User: The target is an SRPBCC domain-containing protein from Paracoccaceae: MNPDEITRIVDVPVSPDRAWAFFVHRFAEWWPHAHCFCGEANLDTLFIDTQAGLWGEVTRTGERRAWGTARSAEPGRALSLGWQMDATVSPWVPETDPARASLIDISFDARGAGTRVTLRHHGFSRQGEPHAQAMRDAMIGLNRWHAWLALFRLFTTQGK

The starting binder is a nanobody: QVQLQESGGGLVQPGGSLRLSCTASESFLGIDAMGWYRQISGKERELVARILIYTGETDYSDSVKGRFTITRDNTKNTVYLQMNSLKRGDTAVYYCNALKDRFGAERDIWGQGTQVTVSS

Where do they meet?

Advisor: Every structure and binding outcome here comes from a model, not a measurement. Nanobody numbering is sequential, with no antibody scheme.

The binder's Phe103, in CDR3, sits in a largely aromatic pocket formed by target Trp31, His35, Cys36, Phe37, Trp67, Trp83, Met85 and Trp92. Nearby, binder Asp101 forms a salt bridge with target Arg144. CDR1 meets target His35 and Asn143, while CDR2 lies against target Pro32, Leu142 and the helix bearing His146, Ala147 and Leu151.

User: What happens with valine in place of the binder's Tyr54, in CDR2, and glycine in place of Arg102, in CDR3?

Advisor: Predicted affinity rises. Tyrosine rests against target Pro32, Ala147 and Leu151, whereas the compact valine meets Ala150 and Leu151. Position 102 trades contact with target Gly39 for a backbone hydrogen bond to Arg144, perhaps helped by glycine's flexibility. Binder Phe103 gains target Trp148, while binder Thr55 and Ala105 lose their packing against Ala147 and Pro91, respectively.

Neither mutation can be credited alone. This variant becomes the template, the best design so far, on which further mutations are made.

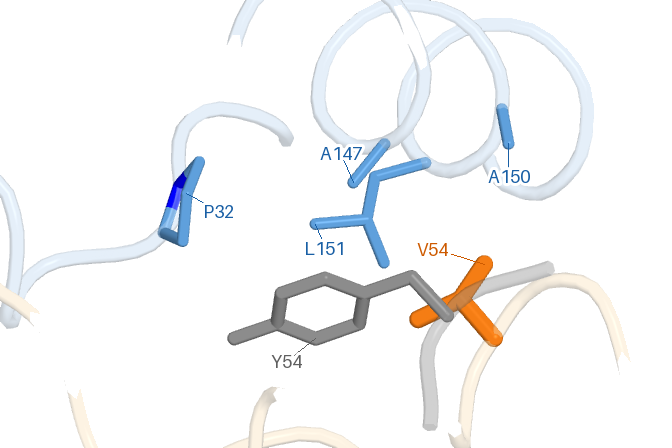
Valine (orange) in place of binder Tyr54 (gray), with target Pro32, Ala147, Ala150 and Leu151 in blue. Throughout, dashed lines are the polar contacts of just the one model drawn; the text goes by what most predictions agree on, which may be fewer bonds.

User: And aspartate in place of Ala105, in CDR3?

Advisor: It is predicted to be severely damaging. Alanine only grazes target Pro91, and the variant cannot be placed reliably on the target. A charge may be awkward beside that nonpolar ring.

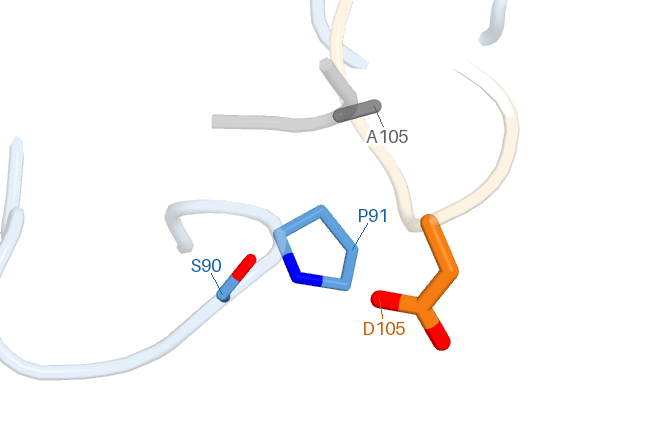
Aspartate in place of Ala105, overlaid on the earlier pose, with target Ser90 and Pro91.

User: What about glycine in place of Asp32, in CDR1, with isoleucine in place of Phe103?

Advisor: Predicted affinity falls sharply. In the template, Asp32 leans on target Asn143 and Phe103 fills the pocket. The variant has no dependable pose. Branched isoleucine may fit poorly where a flat ring sits, but either mutation could be responsible.

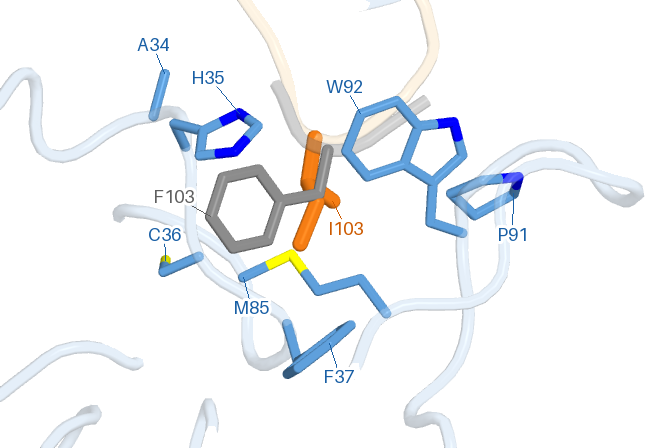
Isoleucine in place of Phe103, with target residues including His35, Phe37, Met85 and Trp92.

User: How does serine in place of Gly104, in CDR3, fare?

Advisor: The variant is predicted to bind far worse. Glycine's backbone hydrogen-bonds to target Ser90, and with serine no convincing complex emerges. Even a small side chain may crowd the loop or alter its turn.

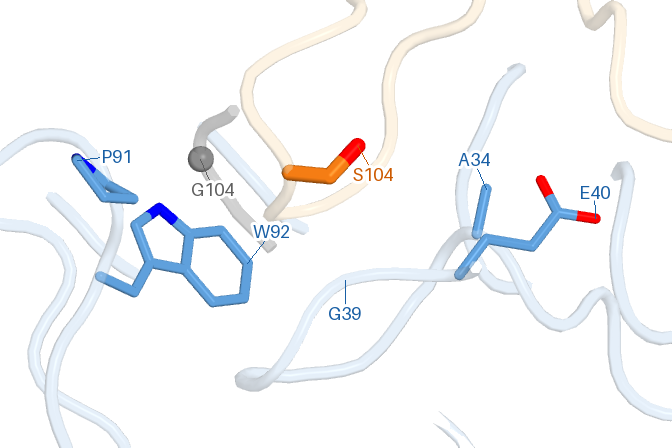
Serine in place of Gly104, overlaid on the earlier pose, near target Ala34, Pro91 and Trp92.

User: And serine in place of the binder's Asp32?

Advisor: Predicted affinity drops steeply. Aspartate lies against target Asn143, while the variant's position is uncertain. Serine is polar too, so aspartate's charge or reach probably matters.

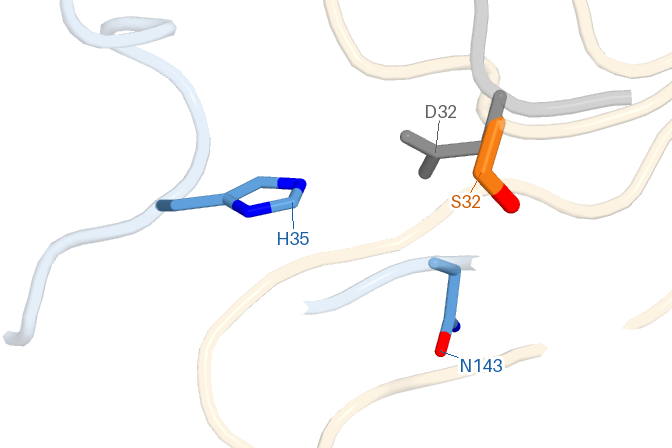
Serine in place of Asp32, with target His35 and Asn143.

User: What does alanine in place of Lys100, in CDR3, do?

Advisor: It is predicted to be damaging. Lysine brushes target Ala34 and Glu40, whereas alanine makes no consistent contact. Lost attraction to the acidic Glu40 is a plausible cause.

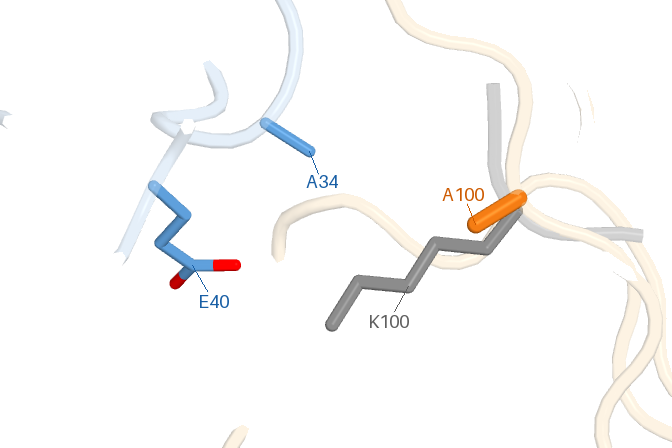
Alanine in place of Lys100, with target Ala34 and Glu40.

User: Suppose CDR3 has tryptophan in place of Phe103 and proline in place of Ala105?

Advisor: That variant is predicted to bind much worse. It yields no trustworthy pose to compare with the template's filled pocket and light touch on target Pro91. Tryptophan may be too bulky, or proline may constrain the loop; their effects cannot be separated.

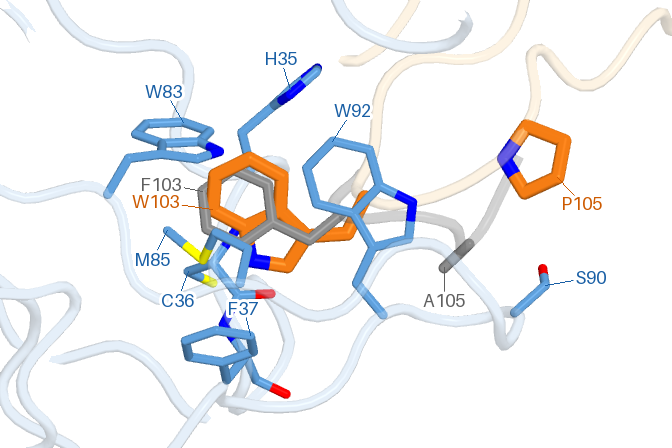
Tryptophan in place of Phe103 and proline in place of Ala105, near target Phe37, Trp83, Ser90 and Trp92.

User: What about serine in place of Gly30, in CDR1?

Advisor: This is predicted to be advantageous, and Ser30 joins the template. Glycine has no lasting target contact, while serine just reaches target Glu40. A hydroxyl suits an acidic neighbour, but the contact is so faint that a steadier loop is an equally plausible explanation.

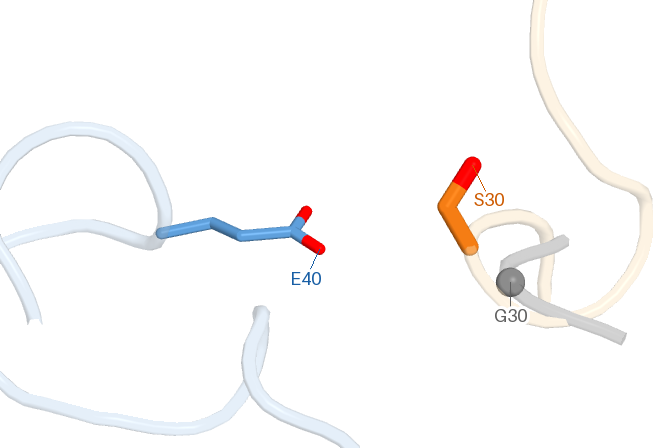
Serine in place of Gly30, with target Glu40.

User: And leucine in place of the binder's Gly104?

Advisor: Predicted affinity falls a long way. The template's backbone bond to target Ser90 has no reliable counterpart, since the variant's placement is unresolved. Leucine may disfavor a loop shape that glycine allows.

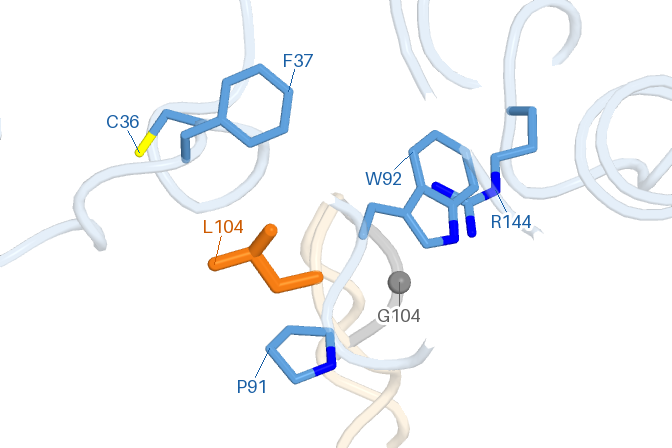
Leucine in place of Gly104, near target Phe37, Pro91, Trp92 and Arg144.

User: How does asparagine in place of Asp101, in CDR3, compare?

Advisor: It is predicted to bind worse. The backbone hydrogen bond to target His35 survives, but the hydrogen bond to Asn143 and the salt bridge with Arg144 disappear. Asparagine is nearly aspartate's shape, so the negative charge appears to be what counts.

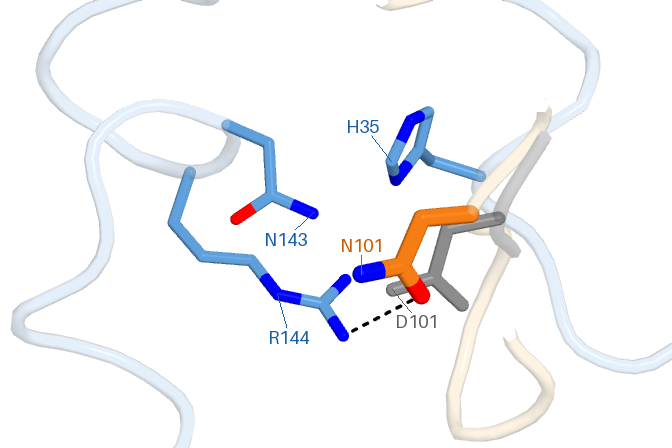
Asparagine in place of Asp101, with target His35, Asn143 and Arg144.

User: What happens with tyrosine in place of the binder's Gly104?

Advisor: The mutation is predicted to be highly damaging. No credible pose shows what becomes of glycine's bond to target Ser90. Since serine and leucine also fare badly, simply having a side chain may be the difficulty.

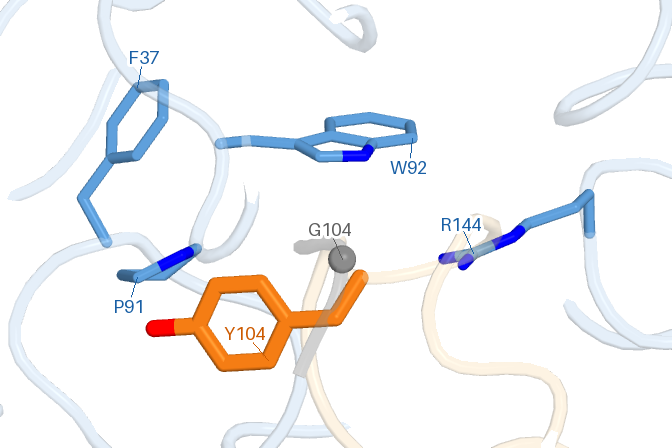
Tyrosine in place of Gly104, with target Phe37, Pro91, Trp92 and Arg144.

User: And leucine in place of Phe28, in CDR1?

Advisor: The variant is predicted to bind better and becomes the template. Neither side chain keeps contact with the target, but the neighbouring binder Leu29 now nestles against target Leu154. The mutation may act indirectly, letting CDR1 bring those two hydrophobic residues together.

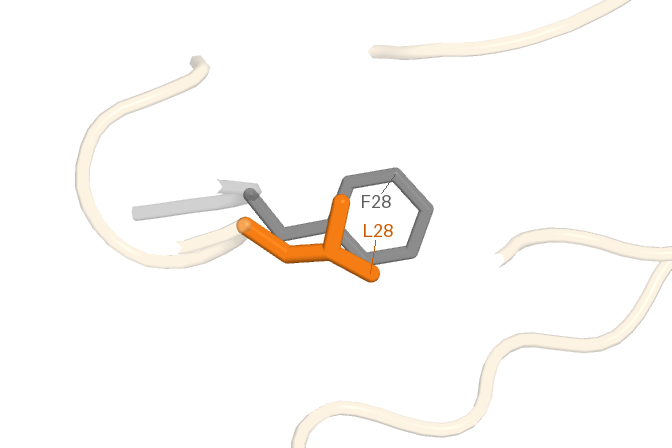
Leucine in place of Phe28, with no target residue near enough to draw.

User: What about methionine in place of the binder's Gly104?

Advisor: Predicted affinity falls heavily. Methionine lies against target Pro91, but the backbone bond to Ser90 is gone. Binder Asp32 and Gly102 also lose their hydrogen bonds to target His35 and Arg144, respectively, and Phe103 loses target Trp31. Accommodating the side chain seems to unseat the wider interface.

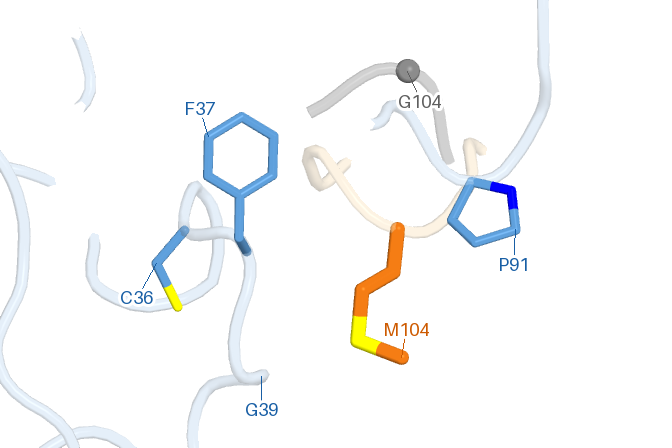
Methionine in place of Gly104, with the old binder overlaid on the new pose, near target Cys36, Phe37, Gly39 and Pro91.

User: How about phenylalanine in place of Ile31, in CDR1, with aspartate in place of Ala105?

Advisor: The pair is predicted to be damaging. Position 31 has no stable target contact either way, and position 105 still skims target Pro91, so the contacts do not explain it. The loss is milder than with Asp105 alone, but the template has changed too, so Phe31 cannot be credited.

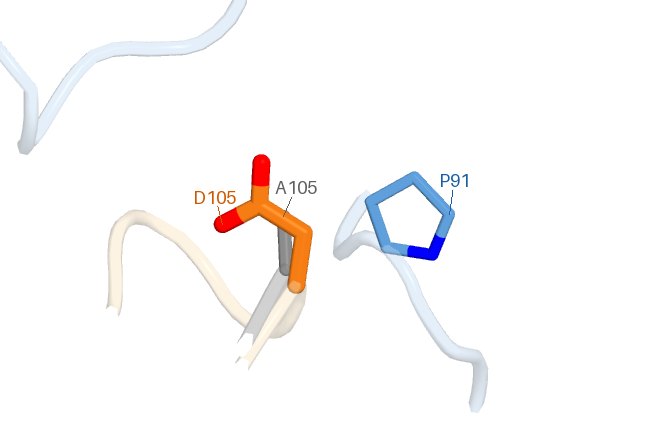
Aspartate in place of Ala105, with target Pro91.

User: And arginine in place of the binder's Lys100?

Advisor: It is predicted to bind far worse. In this template lysine forms a salt bridge with target Glu40, and arginine does too. The contacts leave the loss unexplained.

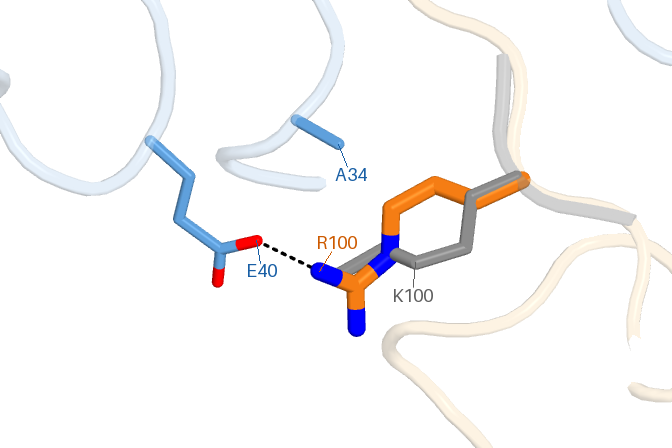
Arginine in place of Lys100, with target Ala34 and Glu40.

User: What does aspartate in place of the binder's Gly102 do?

Advisor: Predicted affinity falls markedly. The backbone bond to target Arg144 gives way to glancing contacts with Ala34 and Pro91. Binder Asp32 loses its hydrogen bond to target His35, and Phe103 loses target Trp31 and Trp148. Binder Ala105 settles against target Pro91 and binder Glu106 hydrogen-bonds to target Asn143, but these gains apparently cannot offset a poorer fit in the pocket.

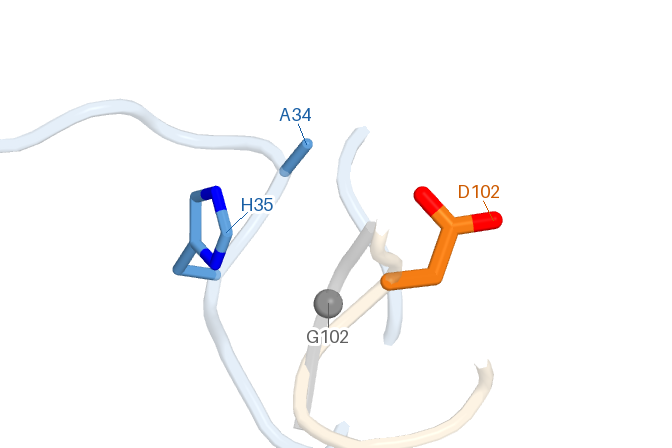
Aspartate in place of Gly102, with target Ala34 and His35.

User: Which design comes out best overall?

Advisor: The one carrying Leu28, Ser30, Val54 and Gly102: QVQLQESGGGLVQPGGSLRLSCTASESLLSIDAMGWYRQISGKERELVARILIVTGETDYSDSVKGRFTITRDNTKNTVYLQMNSLKRGDTAVYYCNALKDGFGAERDIWGQGTQVTVSS

It is predicted to bind far better than the starting nanobody, with moderate confidence in the modelled interface.

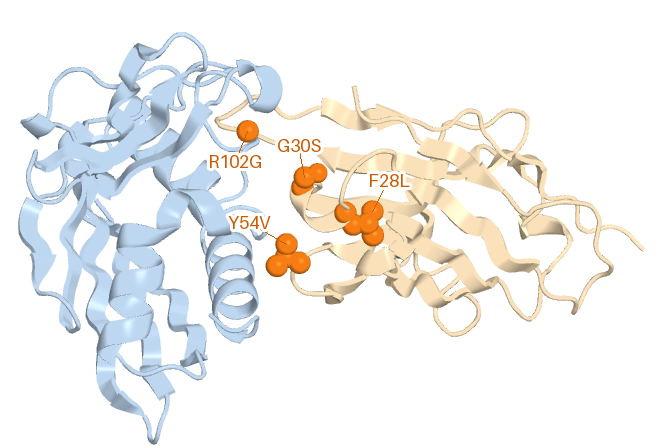
The final complex, with the target pale blue, the binder pale orange and side chains that differ from the start as orange spheres.

User: So what does this target want from a binder?

Advisor: The predictions favor a CDR3 that seats Phe103 in the aromatic pocket, its backbone hydrogen-bonded to that of target Trp92. They favor glycine on both sides, at 102 and 104, with backbone bonds to target Arg144 and Ser90. Salt bridges accompany this anchor: binder Asp101 with target Arg144, and binder Lys100 with target Glu40.

In CDR1, they favor Asp32 against target His35 and Asn143, serine at 30, and leucine at 28, with Leu29 reaching target Leu154. CDR2 offers hydrophobic Leu52 to target Leu142, Val54 to Ala150 and Leu151, and a hydrogen bond from Glu57 to His146, though no variant isolates these. Binder Glu26 lies near the like-charged target Glu40, with untested consequences.

The predictions argue against side chains at binder position 104, aspartate at 102 or 105, losing the acids at 32 or 101, and replacing Lys100, even with arginine. Isoleucine and tryptophan at 103 also look risky, although each appears only alongside another mutation.